# Antibody Fv variants against a HicB-like antitoxin

The target is a HicB-like antitoxin from Oxalobacteraceae.

Target sequence: MYYPLYVWKDSGSAYGATFPDLPGVNTAADEIEDLPAMAQEAVECMYDGEDSMPPASPIEHWKDSKDYQSGFWMLIDINLAQIPRKNHRTT

Starting heavy and light chains, each numbered sequentially: VH: QVQLVQSGAEVKKPGASVKVSCKGSGYTSTNYLIHWVRQAPGQRLEWIGEIYVLIEWTKYNQKFKGRVTLTVDISASTAYMELSSLRSEDTAVYYCARSPNPGPLAGAFDIWGQGTLVTVSS VL: DVVMTQSPLSLPVTPGEPASISCRSSQSMSSRSATRYLNWYLQKPGQSPQLLIYGASNRASGVPDRFSGSGSGTDFTLKISRVEAEDVGVYYCMQSFAGPYTFGQGTKVEIK

Predicted structure:
């Protein structure tokens, strides 16, 4: 499922990124090409054992928000099958 | 300027419910999360859950799932935590805290409420 | 759940001397993302926690430069270069890179 990822560059040279649709899911990378893998890991960590995830918004949904005017967007294909579900958890 | 103000202390019996309010002021965005954290006497801080105010989406610590409900009244700038089936172990100070969604402070709790003591005794 | 372990749990210090607090996460992955979501809080006596350090090494607004954070992967450190009387309280590390968010046990810093 594709989620819009908002990306900005910190003064410390690393890229910061957040999913507006996935609250609390934030990631970073030194190189842009590493962001998809880092984003997938962050979603897996946050949603391990959850029954569901918020639906993805179209990227246009966020374009007019004041909070998202100083960076750029990536569409990230989050592999939902790699996220352990409640019914598949091991103790 | 920017602050979170919580409702007053509560004394409850085992089995009852409590609803703590957290009113925000000094900011206009809804693109932030309100977290709830508790601290039992002499214990570490314990995260209860969060609500993403903009979309009213909640995530709970599995320890409290089924007993906790987080809500928000956007027009009143007020978040609520309701904890049901109270036990003596739930005696703690309950804090609300804000985290910004995008930016370098994302995932950090930059503003905290003053805390609400909830005492559960028989 | 990611377990955060602080050392020491009690830290009596003489004013003007340095202090160092260790925080270690139980998650074996060494990740730059984990570093961004390692935060430190100070809870002064009778007060709510307050943010000191975010992203492992960045001071929050109004935090004196005697406070510094460092570390990566699973091992993180908070240092106070010269402890002052106002620095007493309990220091907590927190991770917010994996749900549920978890705090260390706390390190009580006090003047001896």
């Amino acid at each position: 499922m594709y989620y819009p990822l908002y990306v900005w560059k910190d003064s410390g040279s690393a890229y910061g990124a957040t999913f507006p649709d996935l609250p609390g899911v934030n990631t970073a990378a030194d190189e842009i090409e590493d962001l998809p893998a880092m984003a997938q890991e962050a979603v897996e960590c946050m949603y391990d054992g959850e029954d569901s995830m918020p639906p993805a918004s179209p990227i246009e949904h966020w374009k007019d928000s004041k909070d998202y005017q100083s960076g750029f967007w990536m569409l990230i294909d989050i592999n939902l099958a790699q996220i352990p579900r409640k019914n598949h958890r091991t103790t | 300027q920017v602050q979170l103000v919580q409702s007053g202390a509560e004394v409850k019996k085992p089995g009852a419910s409590v609803k703590v309010s957290c009113k925000g002021s000094g900011y206009t965005s809804t693109n932030y999360l309100i977290h709830w954290v508790r601290q039992a006497p002499g214990q570490r801080l314990e995260w209860i859950g969060e609500i993403y105010v903009l979309i009213e989406w909640t995530k709970y610590n599995q320890k409290f799932k089924g007993r906790v409900t987080l809500t928000v009244d956007i027009s009143a700038s007020t978040a609520y935590m309701e904890l049901s089936s109270l036990r003596s172990e739930d005696t703690a100070v309950y804090y609300c805290a804000r985290s910004p969604n995008p930016g370098p402070l994302a995932g950090a709790f930059d503003i905290w409420g003053q805390g609400t003591l909830v005492t559960v005794s028989s | 759940d990611v377990v955060m372990t602080q050392s020491p749990l009690s830290l009596p210090v003489t004013p003007g001397e340095p202090a160092s607090i260790s925080c270690r996460s139980s998650q074996s992955m060494s990740s730059r993302s984990a570093t961004r979501y390692l935060n430190w809080y100070l809870q002064k006596p009778g007060q709510s926690p307050q943010l000191l350090i975010y992203g492992a090494s960045n001071r929050a607004s109004g935090v004196p430069d005697r406070f510094s954070g460092s570390g990566s992967g699973t091992d993180f450190t908070l240092k106070i270069s010269r402890v002052e009387a106002e620095d007493v309280g309990v220091y907590y590390c927190m991770q917010s890179f994996a749900g549920p968010y978890t705090f260390g046990q706390g390190t009580k810093v006090e003047i001896k």

All structures and binding effects here are computed predictions, not measurements.

## Light tyrosine 101 to proline

Does this edit make the antibody a weaker binder?

Result: No, predicted binding is about the same, so the start remains our working design. Tyrosine rests against target Met46, whereas proline finds no lasting contact, and light Tyr37 loses its hydrogen bond to the target's Asn26 backbone. Both contacts appear dispensable here.

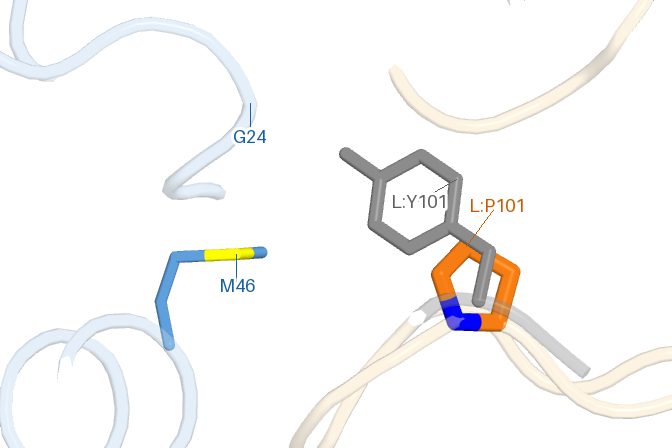
Light tyrosine 101 (gray) to proline (orange), with target Gly24 and Met46 (blue). Throughout, dashed lines are the polar contacts of just the one model drawn; a bond that most other predictions lack is treated as absent in the text.

## Heavy leucine 33 to isoleucine

Is isoleucine here a neutral change for binding?

Result: Yes, it is predicted to be neutral, and leucine stays. Both isomers lie against target Pro23, which may explain the tie, although light Arg32 and Tyr37 lose contacts with target Asp30 and Asn26, respectively.

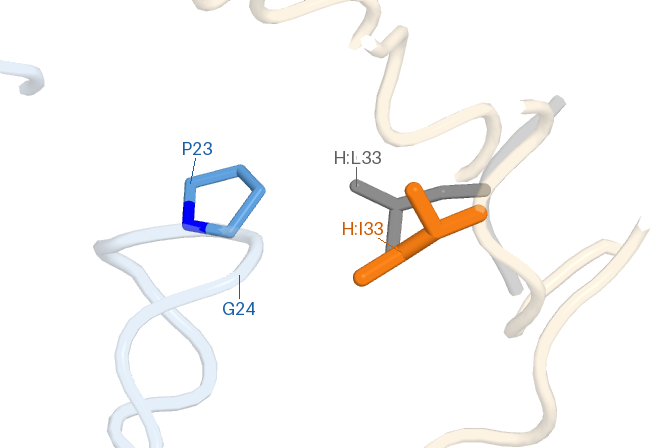
Heavy leucine 33 to isoleucine, with target Pro23 and Gly24.

## Heavy leucine 54 to phenylalanine

Does this CDR-H2 edit make the association less stable?

Result: Yes, the modelled association is less stable, so we keep leucine, which nestles against target Trp62. The ring may be too bulky there, but the variant cannot be placed reliably enough to tell.

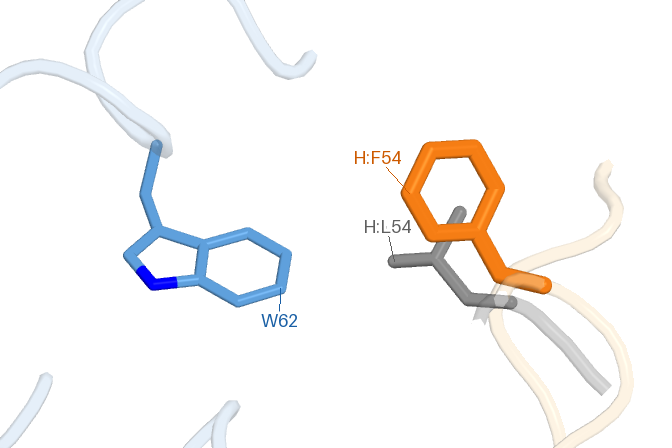
Heavy leucine 54 to phenylalanine, overlaid on the earlier pose, with target Trp62.

## Light methionine 29 to valine

Is binding diminished in the valine variant?

Result: Yes, predicted binding is diminished, and methionine stays. From CDR-L1, it lies against Glu41 and Cys45 on a target helix. Short, branched valine may not reach them, though its binding geometry is uncertain.

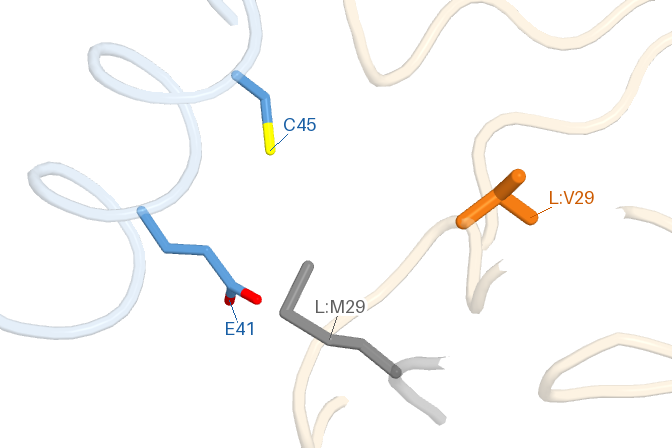
Light methionine 29 to valine, overlaid on the earlier pose, with target Glu41 and Cys45.

## Heavy leucine 33 to methionine

Suppose methionine takes this CDR-H1 position. What happens to binding?

Result: Little change is predicted, so leucine remains. Methionine gives up leucine's contact with target Pro23 and only grazes Gly24, while heavy Trp57 parts from target Tyr47. The position seems to accept several hydrophobic shapes.

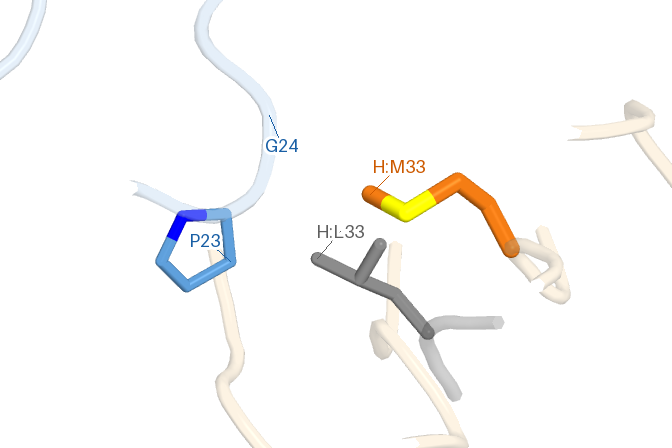
Heavy leucine 33 to methionine, with target Pro23 and Gly24.

## Light arginine 36 to tyrosine

Should we expect tyrosine to boost binding?

Result: No, expect no real change; arginine stays. Its salt bridge to target Asp10 and contact with Ala28 disappear, and tyrosine finds no consistent partner. Heavy Lys59 gains contacts with target Tyr47 and Glu50, but others are lost elsewhere, so the contacts do not readily explain the tie.

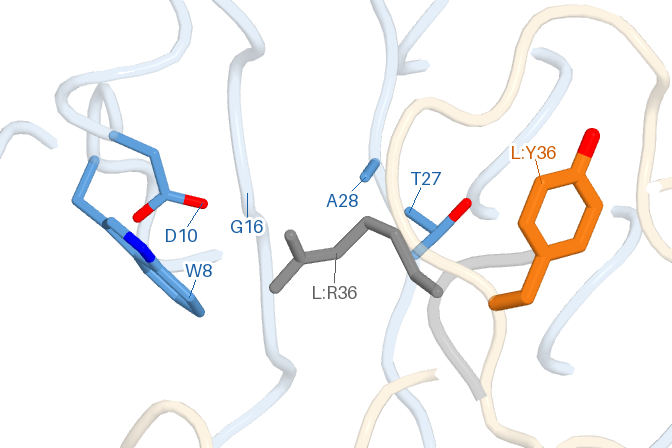
Light arginine 36 to tyrosine, with target Asp10, Thr27 and Ala28.

## Heavy glutamate 50 to arginine

Does reversing this charge make the antibody a weaker binder?

Result: Yes, it is predicted to be weaker, and glutamate is retained. Glutamate only brushes target Pro23, and the variant has no dependable placement, so contacts leave the decline unexplained. A longer, positive side chain might disturb neighbouring antibody residues.

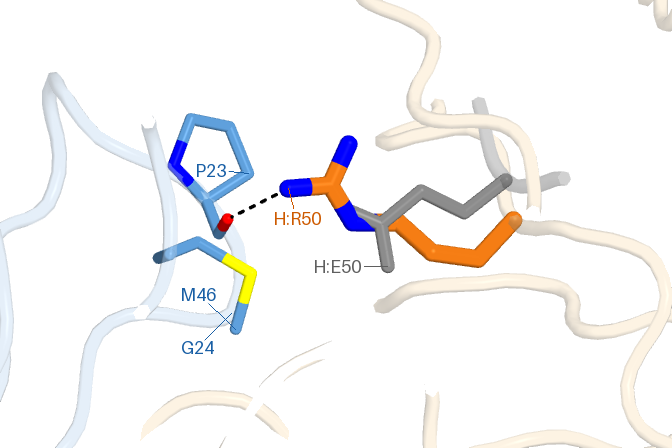
Heavy glutamate 50 to arginine, with target Pro23, Gly24 and Met46.

## Heavy isoleucine 55 to arginine

Is this edit neutral as far as binding goes?

Result: No, it is predicted to be beneficial, and heavy Arg55 enters the working design. Isoleucine hardly reaches target Asp21, whereas arginine forms a salt bridge with it and a hydrogen bond to target His61. Heavy Trp57 also settles against Asp21. Pairing this loop's negative charge apparently outweighs lost contacts with target Pro20, Asn26 and Tyr47.

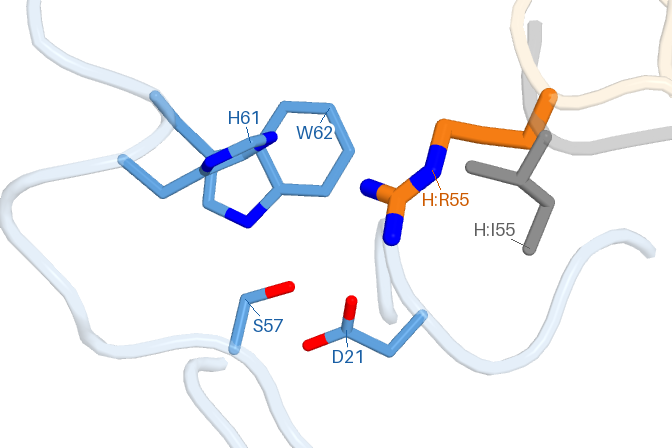
Heavy isoleucine 55 to arginine, with target Asp21 and His61.

## Heavy asparagine 31 to histidine

Does histidine here destabilize the association?

Result: Yes, the computed association is less stable, so asparagine stays. Its small amide hydrogen-bonds to target Asp67 and Tyr68. Histidine can form hydrogen bonds too, but its ring may not fit the same geometry; how this variant sits is unresolved.

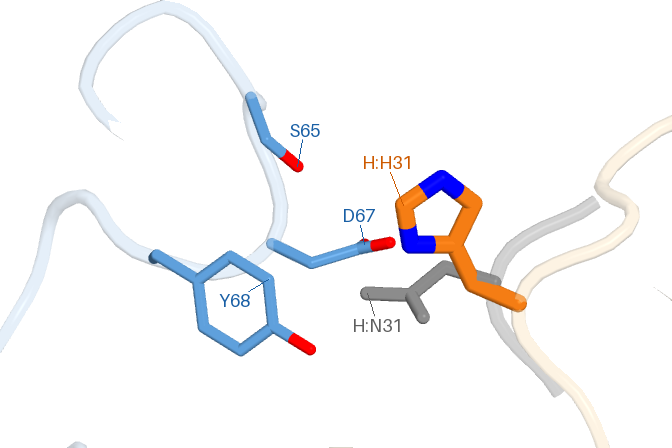
Heavy asparagine 31 to histidine, with target Ser65, Asp67 and Tyr68.

## Heavy lysine 59 to threonine

Is binding diminished in the threonine variant?

Result: Yes, predicted binding falls, and we keep lysine. It lies along target Met46, hydrogen-bonds to that residue's backbone and forms a salt bridge with target Glu50. The variant's placement is uncertain, but threonine probably lacks the reach and charge for these roles.

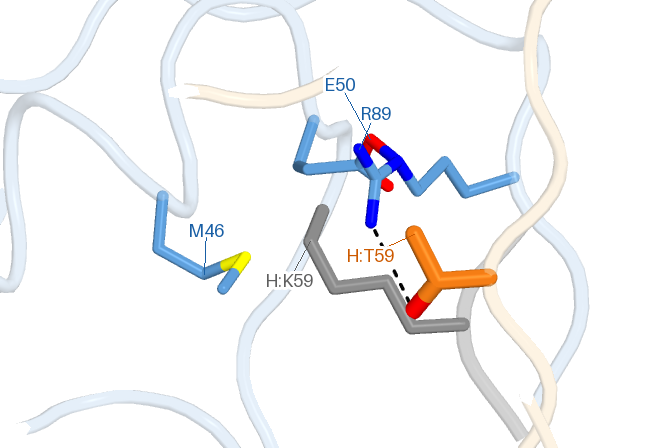
Heavy lysine 59 to threonine, with target Met46 and Glu50.

## Heavy asparagine 101 to glutamine

Suppose we lengthen this CDR-H3 amide by one carbon. What happens to binding?

Result: It is predicted to improve, and heavy Gln101 joins the working design. Asparagine hydrogen-bonds to target Thr18 and Tyr68, while glutamine merely skims these and nearby residues, so its own contacts do not explain the gain.

A new hydrogen bond from light Ser33 to target Thr27 may help. However, heavy Lys59 no longer lies against target Met46, and heavy Lys65 approaches the like-charged target Lys86.

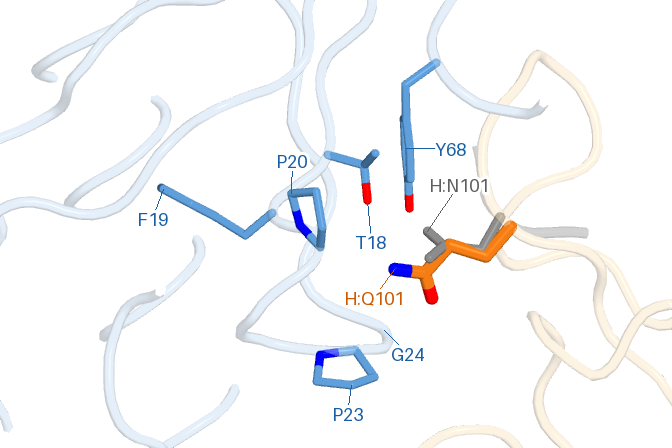
Heavy asparagine 101 to glutamine, with target Thr18, Pro20, Pro23 and Tyr68.

## Heavy asparagine 31 to phenylalanine

Should we expect phenylalanine to boost binding?

Result: No, expect a decline; asparagine remains. The ring leans on target Ser65 and Asp67 but cannot supply the hydrogen bonds to Asp67 and Tyr68. Together with the histidine variant, this suggests that the site prefers a compact polar group.

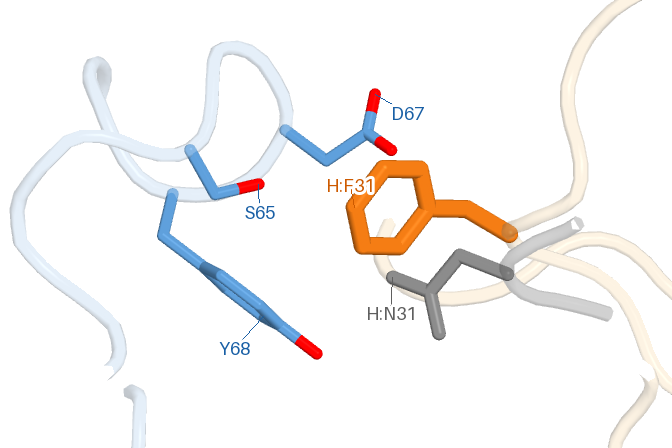
Heavy asparagine 31 to phenylalanine, with target Ser65, Asp67 and Tyr68.

## Light tyrosine 37 to asparagine

Does trading this ring for an amide weaken binding?

Result: No, predicted binding is far stronger, and light Asn37 is carried forward. Tyrosine covers Asn26 and Thr27 on a target strand and hydrogen-bonds to the Thr27 backbone. Asparagine bonds to the Asn26 backbone instead.

Neighbouring light Arg36 now rests on both residues, giving up its salt bridge with target Asp10. Heavy Lys59 regains its fit against target Met46, and heavy Lys65 is no longer near target Lys86. The smaller side chain may let CDR-L1 seat better along the strand.

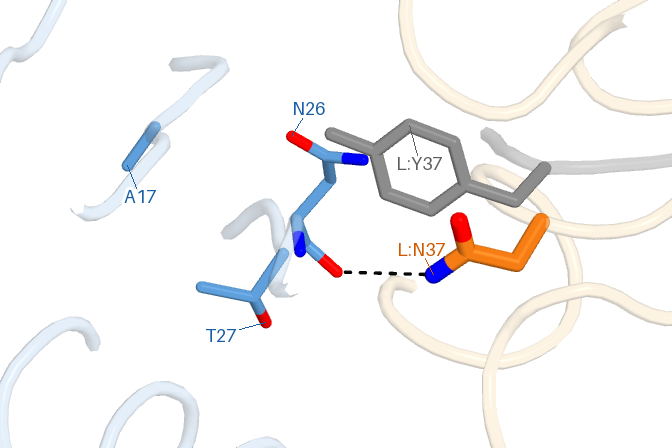
Light tyrosine 37 to asparagine, with target Ala17, Asn26 and Thr27.

## Light serine 30 to arginine

Is arginine here a neutral change?

Result: Yes, it is predicted to be neutral, so serine stays. Both residues touch target Met38 and hydrogen-bond through their own backbone to target Glu41. Arginine replaces serine's side-chain hydrogen bond with packing against Glu41, apparently an even trade, and no salt bridge forms.

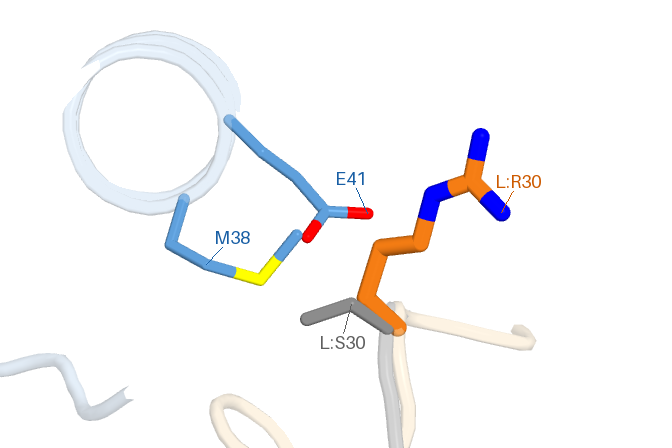
Light serine 30 to arginine, with target Met38 and Glu41.

## Heavy proline 102 to leucine

Does leucine make the association less stable?

Result: No, computed stability is about the same, and proline remains. Both fit against target Tyr6, Trp8, Asp67 and Tyr68, suggesting that this largely aromatic patch accepts either nonpolar shape. Heavy Gln101 gains hydrogen bonds to target Thr18 and Phe19, and light Arg36 recovers its salt bridge with target Asp10, without a net predicted benefit.

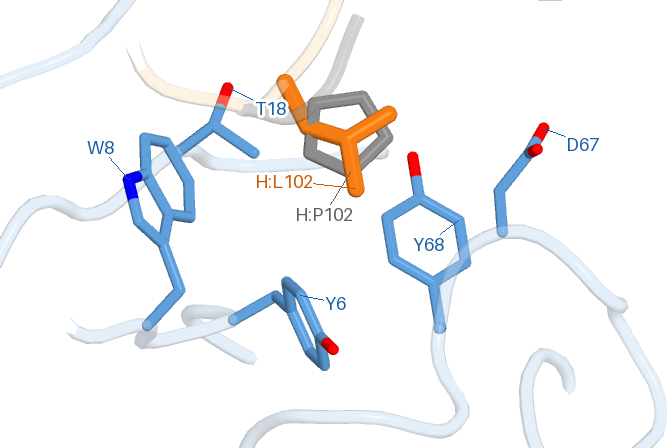
Heavy proline 102 to leucine, with target Tyr6, Trp8, Asp67 and Tyr68.

## Heavy Arg55, heavy Gln101 and light Asn37 together

The best design overall carries heavy isoleucine 55 to arginine, heavy asparagine 101 to glutamine and light tyrosine 37 to asparagine. It is predicted to bind far better than the start, with a confidently modelled interface.

Final sequences: VH: QVQLVQSGAEVKKPGASVKVSCKGSGYTSTNYLIHWVRQAPGQRLEWIGEIYVLREWTKYNQKFKGRVTLTVDISASTAYMELSSLRSEDTAVYYCARSPQPGPLAGAFDIWGQGTLVTVSS VL: DVVMTQSPLSLPVTPGEPASISCRSSQSMSSRSATRNLNWYLQKPGQSPQLLIYGASNRASGVPDRFSGSGSGTDFTLKISRVEAEDVGVYYCMQSFAGPYTFGQGTKVEIK

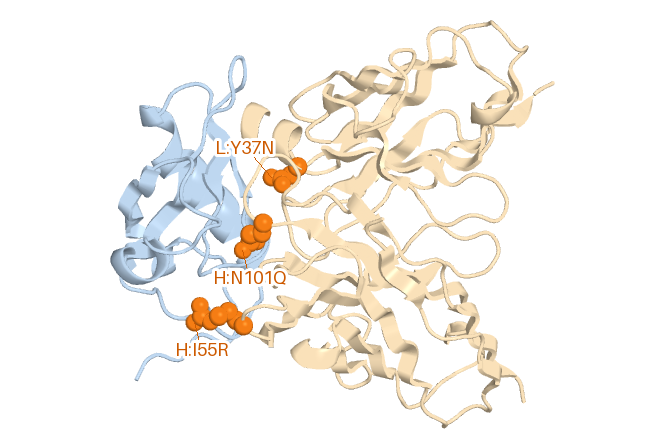
The final complex, with the target pale blue, the antibody pale orange and side chains that differ from the start as orange spheres.

What does this target want from a binder? The predictions favor long, positive side chains at heavy 55 and 59, facing target Asp21 and Glu50. They favor small amides at heavy 31, for target Asp67 and Tyr68, and at light 37, for the target's Asn26 backbone. Methionine suits light 29 against the target helix, and leucine is preferred to phenylalanine at heavy 54. Heavy Gln101 and Glu50 are favored for less evident reasons.

Heavy Tyr52 and Trp57 around target Pro23, and light Arg32 at target Asp30, also carry the interface, though no variant tests them. Heavy 33 and 102 and light 30, 36 and 101 tolerate the edits tried, without gain. The predictions argue against rings at heavy 31 and 54, short branched residues at light 29 and heavy 59, and arginine at heavy 50.